# Side-chain replacements in a minibinder against a DUF3077 protein

The target was a DUF3077 domain-containing protein from Pseudomonadaceae.

Target sequence: MQTTLGLSPLRKSPNIDFTPLPPSSQPYRDVLFVNARAPSAHLFEAANQRMTALADLLRILESGSGGALAQETARLASALGLLLADAQALHEAAYLRSCEEERTASCQRAPDAISPSEAPA

Starting minibinder: GVTVEEEETDKELRITLRKPGKKEGRDLIMDLIFTPNPEKPDTTDVTIYLEIAGQRIELLKIEGVKNSRLKYGKEMFSENLKALLSAN

Modelled complex:
């Protein structure tokens, strides 16, 4: 009986749902994950951290301090692309999570008719 | 500041974000290009280019985004990137 369960993959838990980052963030789907059940505020903040780092790198390019060599430009472009891909994925996860949080909040504002404080009969 | 221009043809939607440089030829330009995916119906490929100092660099390509998610994502991409360019 337990042999059918001995090879089970990792399970979700109430506040954990690891979903793979998209192909733009990684060549294979089994390495990098986002916790899609994290609070939406945390997901937005993580996305914003990537966008801030991206803005800092663009400022370096704009100043001309790092852009003289084609090889250095290509290396920086790779870093910019990864930051943007991750930021976009985190931002999308944050938005979808915020929608779930709003649905849950709506359900809690209209509880079942059999709440302990409302069922004297 | 940063300008946003849209151009749509039968082949693609292109959104261009331009931050003027202090010198001629130093503008920072980002192109967001949305092209229908030829292999997956109801999906779109998203390609983002950065152009600076005369060099055009592909930053990101996402293939096969479902069109239902893209309506929301177009606004987020353009607004997020506009905010990023304006943060200098």
């Amino acid at each position: 009986m337990q042999t059918t369960l001995g090879l089970s993959p990792l399970r979700k838990s109430p506040n954990i749902d690891f979903t793979p980052l998209p192909p733009s963030s990684q060549p294979y789907r089994d390495v990098l994950f986002v916790n899609a059940r994290a609070p939406s505020a945390h997901l937005f903040e993580a996305a914003n951290q990537r966008m801030t780092a991206l803005a800092d790198l663009l400022r370096i390019l704009e100043s001309g301090s790092g852009g003289a060599l084609a090889q250095e430009t290509a290396r920086l472009a790779s870093a910019l692309g990864l930051l943007l891909a991750d930021a976009q994925a985190l931002h999308e996860a944050a938005y979808l999570r915020s929608c779930e949080e709003e649905r849950t909040a709506s359900c809690q504002r209209a509880p079942d008719a059999i709440s302990p404080s409302e069922a004297p009969a | 500041g940063v300008t946003v221009e849209e151009e749509e043809t039968d082949k693609e939607l292109r959104i261009t974000l331009r931050k003027p440089g202090k010198k001629e030829g130093r503008d920072l330009i980002m192109d967001l290009i949305f092209t229908p995916n030829p292999e997956k119906p109801d999906t779109t490929d998203v390609t983002i280019y950065l152009e600076i100092a005369g060099q055009r660099i592909e930053l990101l390509k996402i293939e096969g985004v479902k069109n239902s998610r893209l309506k929301y994502g177009k606004e987020m991409f353009s607004e997020n990137l506009k905010a990023l360019l304006s943060a200098n």

All structures and binding outcomes here were computed, and none was measured in an experiment.

Round 1. It would seem that the binder replacement L60V left predicted affinity about where it was. On the binder's fifth strand, L60 had rested against target L84 and A85, whereas valine reached only L84. A smaller hydrophobic side chain apparently sufficed, but the starting design stayed in place.

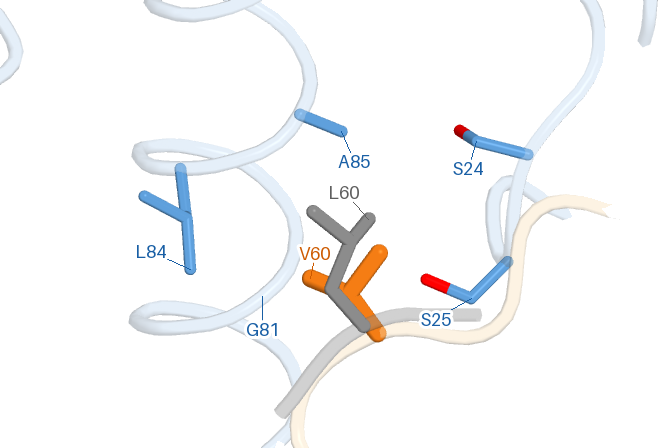
L60V beside target L84 and A85, with the old side chain in gray, the new one in orange and target residues in blue. The close-ups each come from a single predicted structure, whose polar contacts are dashed; the text follows the consensus of the predictions, so the two can differ.

Round 2. Basically, L60R+L85F pushed predicted binding downward. In the starting binder, L60 had covered target L84 and A85, while L85, on the helix, had grazed target L58. The variant could not be placed reliably on the target. Putting a charge on a hydrophobic patch may have been costly, but the two replacements could not be judged separately.

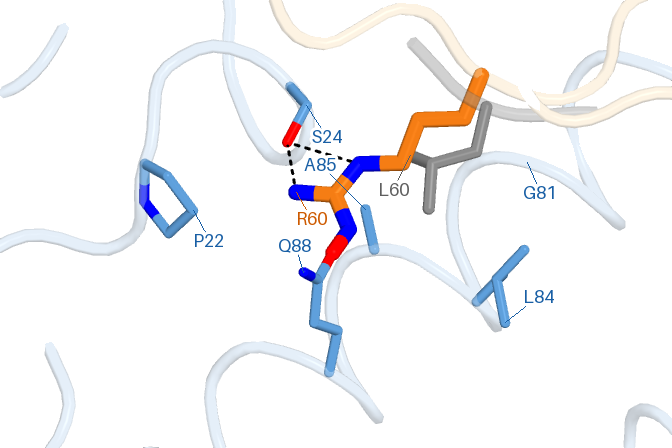
L60R with target S24, L84, A85 and Q88.

Round 3. The computed verdict on L84V was beneficial, making it the best design so far. Leucine at this position on the binder's helix had met target M51 and A55. Valine kept both and added target L54, although binder L28 lost contact with target L58. The shorter side chain may have let the helix settle more snugly against this nonpolar surface.

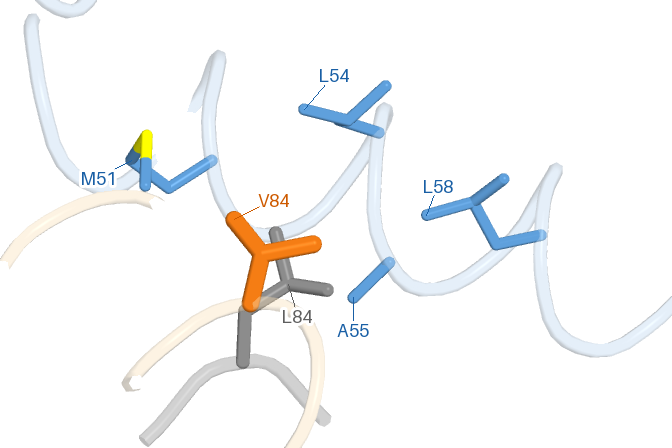
Binder L84V among target M51, L54, A55 and L58.

Round 4. R69E+L81K appeared to leave predicted affinity far lower. On the binder's helix, R69 had formed a salt bridge with target E92, and L81 had leaned on target L84. No dependable bound arrangement emerged for the variant. An acid facing another acid and a lysine facing a leucine were both plausible liabilities, with neither isolated here.

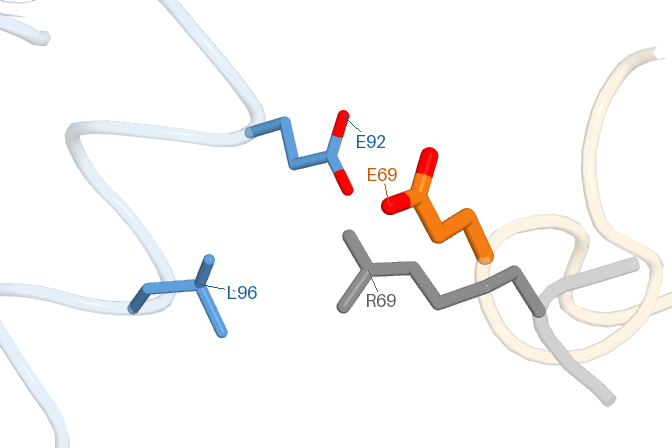
R69E near target E92 and L96, with the variant laid onto the earlier design's pose.

Round 5. In essence, I48A moved modelled binding nowhere, and it was not kept. Isoleucine on the binder's fourth strand had pressed against target L84, which alanine only brushed. That contact seemed dispensable, perhaps because binder L60 and L81 also met the same target leucine.

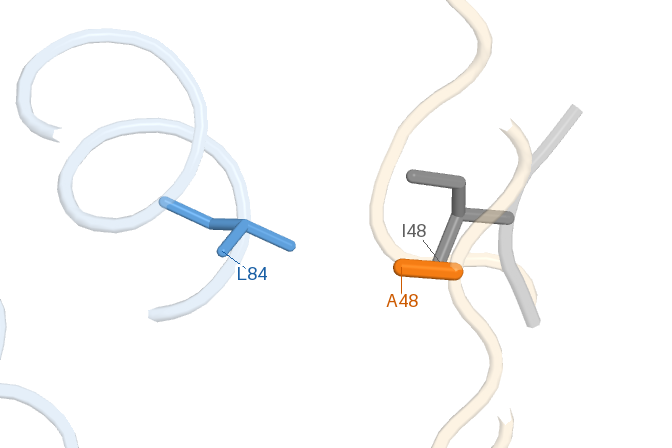
I48A next to target L84.

Round 6. For F77L, the predicted verdict was inconsequential, so phenylalanine stayed. Its ring, on the binder's helix, had lain against target Q88, while leucine only skimmed target L84 and Q88. Elsewhere, binder I52 reached target T73, and binder Y72 gained packing and a hydrogen bond with target H91. Those gains may have offset the loss of the ring.

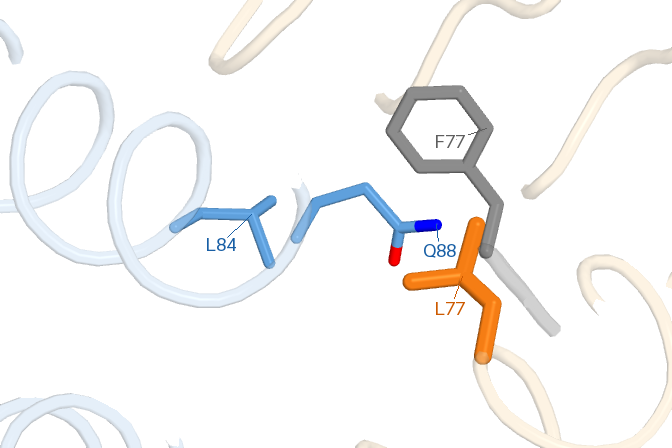
F77L beside target L84 and Q88.

Round 7. It would seem that L59Y left expected affinity much lower. Binder L59, on the fifth strand, had nestled against target L80, and the tyrosine variant had no trustworthy placement. A larger, stiffer side chain with a polar tip may have fitted poorly where two leucines had met.

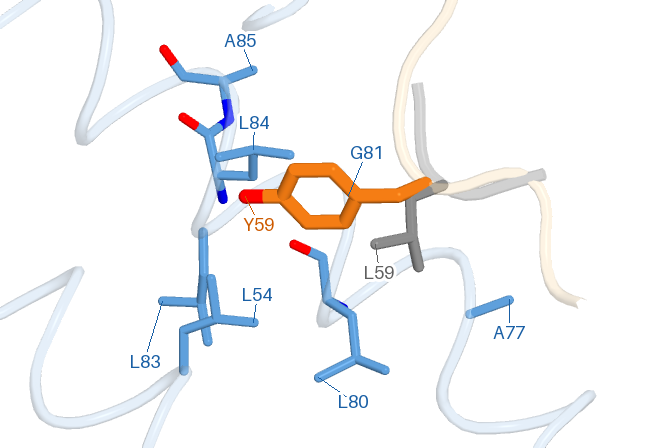
L59Y near target A77, L80 and L84, with the variant laid onto the earlier design's pose.

Round 8. Put simply, L60G drove predicted binding sharply downward. Glycine removed the side chain that had covered target L84 and A85, and no convincing complex was obtained. Since valine had been tolerated, the position probably needed some hydrophobic bulk. Glycine's flexibility could also have loosened the strand.

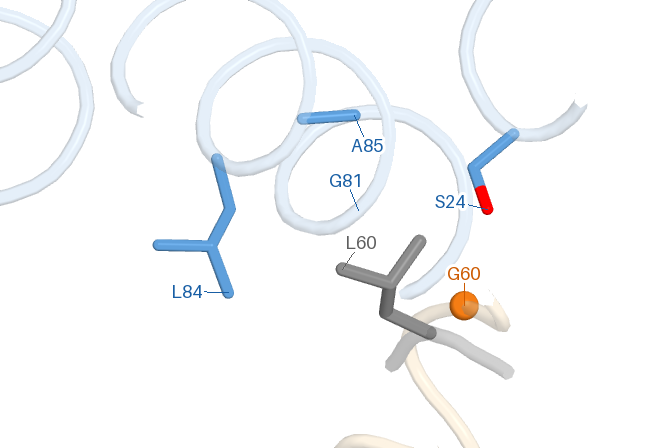
L60G with target G81, L84 and A85.

Round 9. The prediction for I57F came back beneficial, and it joined L84V in the best design so far. Isoleucine on the fifth strand had touched target T73 and A77, and phenylalanine extended that footprint to A74. Binder L59 also gained target A77 and binder F77 gained target L84, while binder L28 lost target E62. The benefit may have come from these wider adjustments as much as from the ring itself.

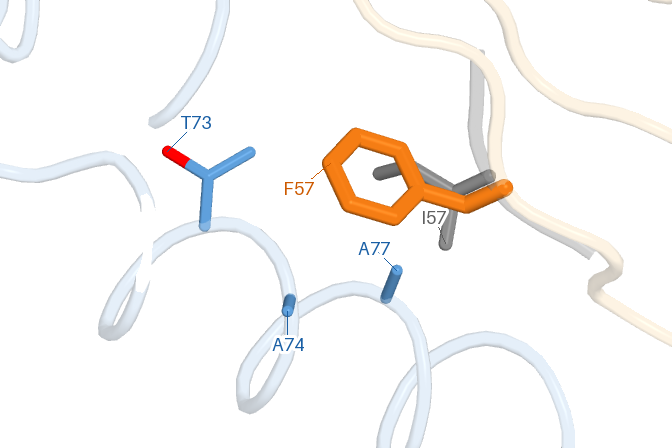
I57F against target T73, A74 and A77.

Round 10. F57D seemed to leave computed affinity lower. Aspartate still met target A74 and A77 but gave up T73, which binder Q55 picked up. The likely cost was placing a charge, which prefers water, against the methyl groups of two alanines.

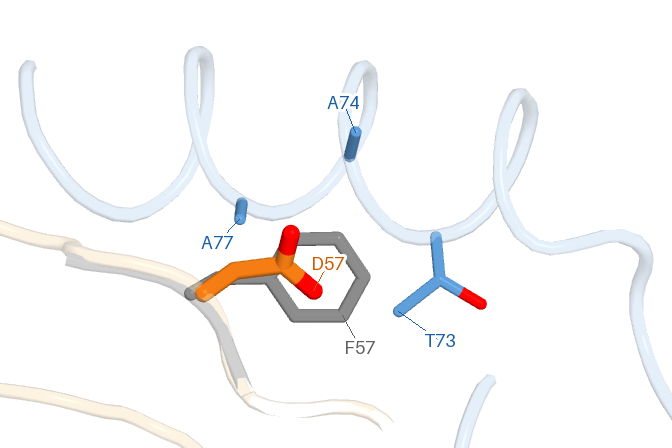
F57D against target T73, A74 and A77.

Round 11. Basically, L85V pushed modelled binding far downward. Binder L85 had made only glancing contact with target L58, yet the valine variant could not be positioned with confidence. So faint a contact did not explain so large a drop.

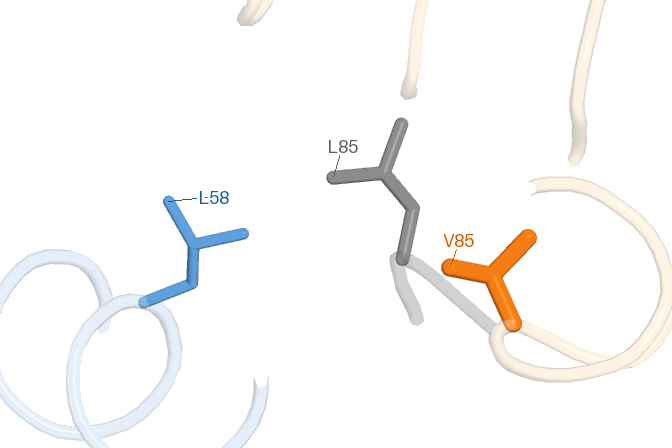
L85V near target L58, with the variant laid onto the earlier design's pose.

Round 12. The computed verdict on R26S+F57A was beneficial, and both replacements entered the best design so far. Neither arginine nor serine at binder loop position 26 held a lasting target contact, while A57 kept target T73 and A74 and let go of A77. The binder also shifted. Its L17 and L28 gained target L58, and its K19 traded a salt bridge with target E62 for a backbone hydrogen bond. Meanwhile, binder L50 lost contact with target L58, and binder I52 with target L61. The new seating may have brought the gain, but neither replacement could be credited alone.

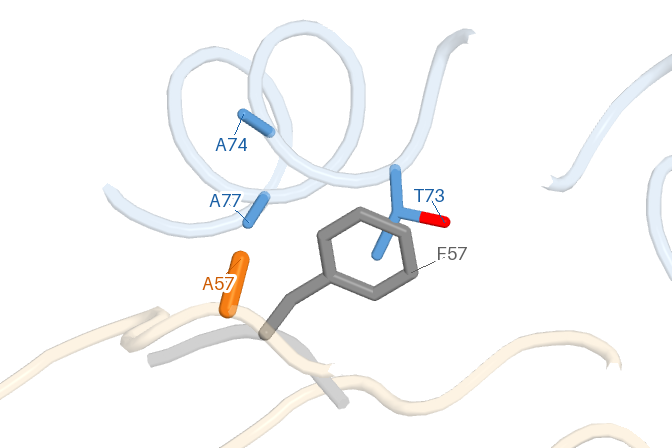
F57A beside target T73, A74 and A77.

Round 13. It would seem that L85D left predicted affinity far lower. By now binder L85 lay against target A55 and R59, with a backbone hydrogen bond to the latter. Aspartate yielded no reliable complex, despite that nearby positive charge. Taken with the valine result, this suggested a need for leucine's nonpolar reach, or for its stronger tendency to form a helix.

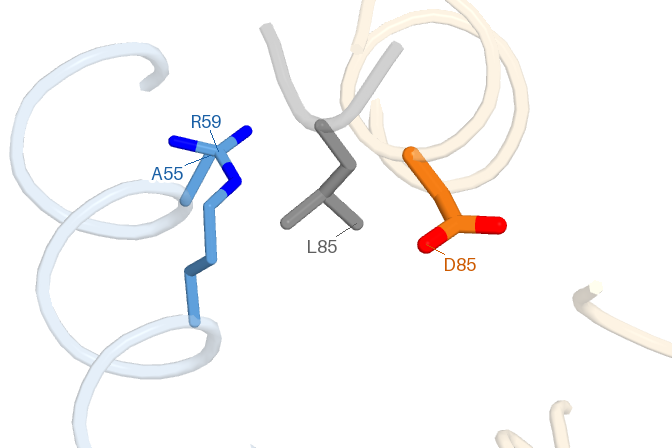
L85D with target A55 and R59.

Round 14. In short, G73Y pushed predicted binding upward, and it was carried forward. Glycine on the binder's helix had lacked a steady partner, whereas tyrosine lay against target Q88 and E92 and hydrogen-bonded to both. It probably filled unused space with a side chain suited to polar neighbours. The binder shifted again, its R69 reaching target L96 and its Y72 bonding to the backbone of target H91. Binder K19 regained its salt bridge to target E62 in place of the backbone bond, while binder L17 and L28 lost target L58 and L61, respectively.

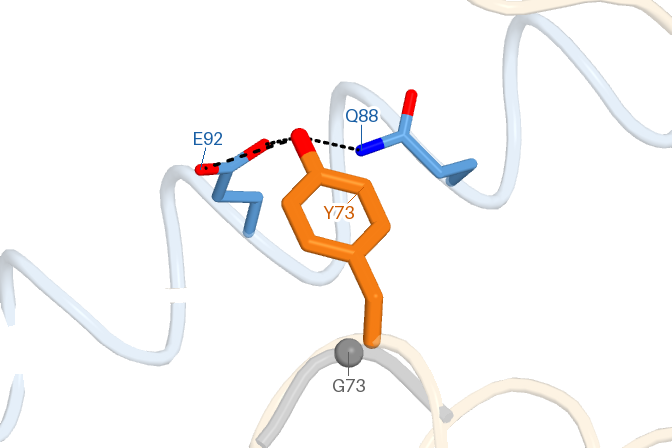
G73Y beside target Q88 and E92, with the old binder laid onto the new pose.

Round 15. For Q55E, the modelled verdict was strongly detrimental. Glutamine and glutamate at this fifth-strand position both sat against target A70 and T73, so the contacts alone offered no explanation. The two are nearly identical in shape, which pointed to the added negative charge as a possible cause.

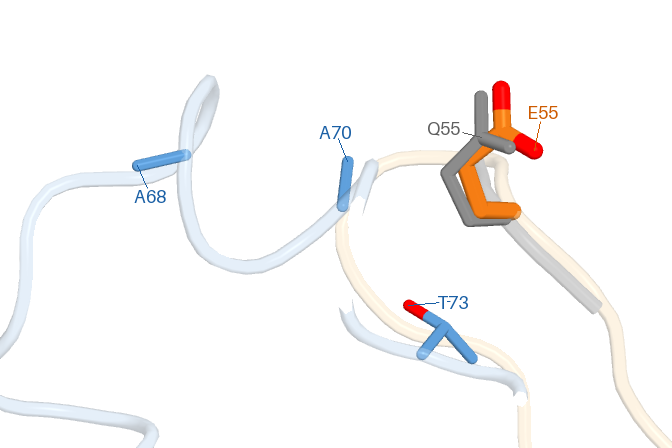
Q55E near target A68, A70 and T73.

Round 16. Y73T appeared to leave expected affinity lower. Threonine kept none of tyrosine's packing or hydrogen bonds with target Q88 and E92. Neighbouring binder Y72 also lost its packing against target H91 and its bond to the backbone of target E92. New contacts from binder I52 to target L61 and binder L59 to target G81 apparently did not compensate. Like glycine, threonine was probably too short to span the gap.

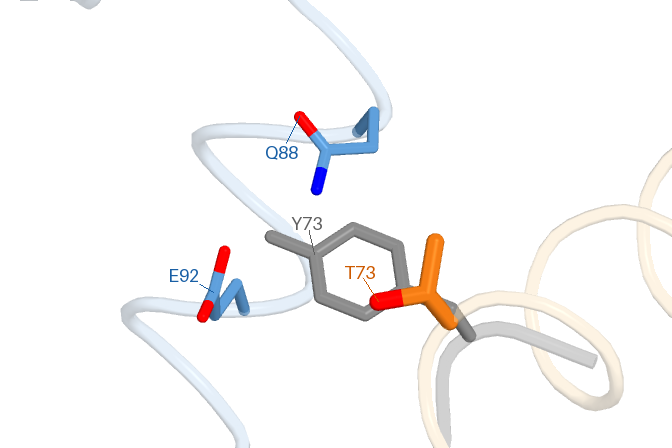
Y73T beside target Q88 and E92.

Round 17. Essentially, R69N pushed computed binding downward. Arginine had paired with target E92 and leaned on target L96, but asparagine found no consistent partner, and binder Y73 stopped packing against target Q88. This helix position seemed to benefit from both length and positive charge.

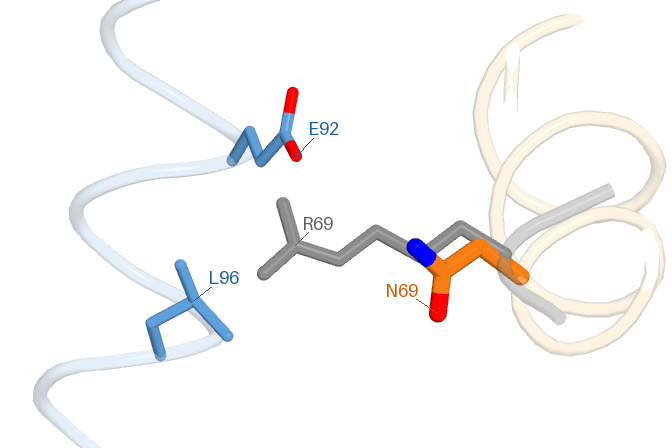
R69N with target E92 and L96.

Round 18. The prediction for L60A came back strongly detrimental. Where leucine had covered target L84 and A85, alanine merely brushed G81 and L84. Contacts were reshuffled elsewhere too, with binder M76 swapping target Q88 for Y95 and binder R69 losing target L96, among other changes. Alongside valine and glycine, alanine suggested that position 60 needed at least a valine's worth of hydrophobic bulk.

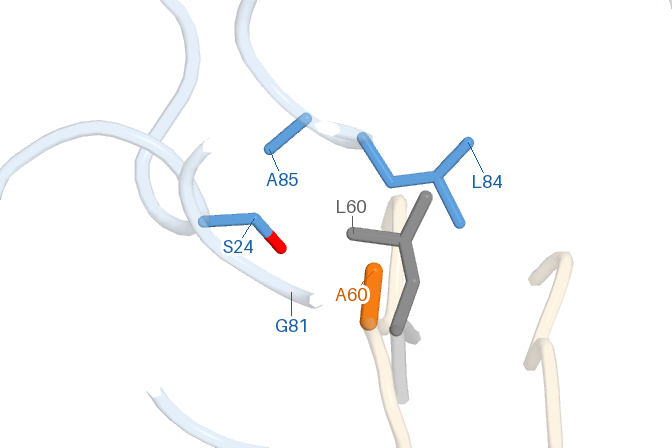
L60A with target G81, L84 and A85.

Round 19. It would seem that K19Y left predicted affinity lower. Lysine on the binder's second strand had rested against target E62 and formed a salt bridge with it, while tyrosine only grazed target R59 and E62. Binder A87 gained a backbone hydrogen bond to target R59, which probably could not make up for the lost charge pair.

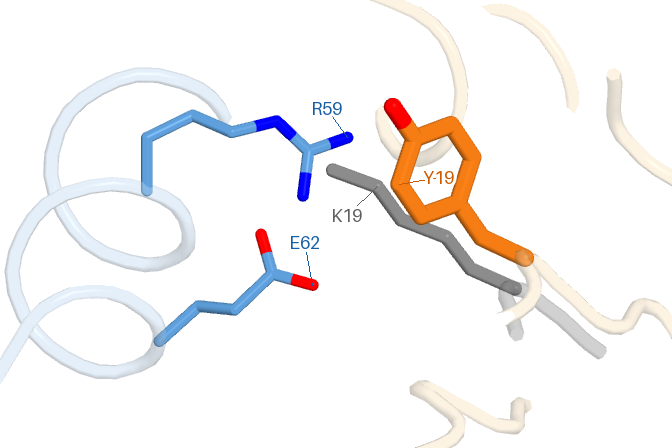
K19Y near target R59 and E62.

The best design overall came from round 14. It carried R26S+I57A+G73Y+L84V relative to the start, ranked far above it in predicted binding, and had a confidently modelled interface.

Final sequence: GVTVEEEETDKELRITLRKPGKKEGSDLIMDLIFTPNPEKPDTTDVTIYLEIAGQRAELLKIEGVKNSRLKYYKEMFSENLKAVLSAN

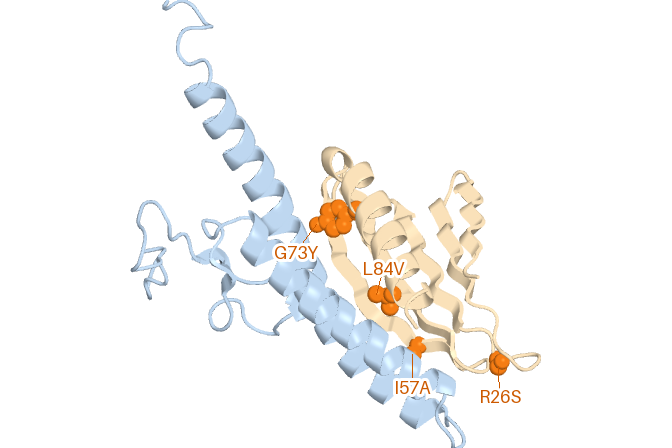
The whole final complex, with the target in pale blue, the binder in pale orange and side chains that differ from the start as orange spheres.

Against this target, the predictions favored hydrophobic packing flanked by matched polar contacts. The packing called for leucine at binder position 59 against target A77, L80 and L84, and leucine or valine at 60 near target L84. On the binder's helix, the predictions preferred valine at 84 against target M51, L54 and A55, and leucine at 85, although its contacts did not fully explain why. The polar contacts called for tyrosine at binder position 73 to reach target Q88 and E92, arginine at 69 for target E92, and lysine at 19 for target E62.

Binder positions 48 and 77 tolerated smaller nonpolar side chains, and 57 did well with phenylalanine or, alongside R26S, alanine. The predictions argued against acids at binder positions 55, 57 and 85, tyrosine at 59, valine at 85, anything smaller than valine at 60, a short side chain at 73, and replacing either positive residue that faced a target glutamate.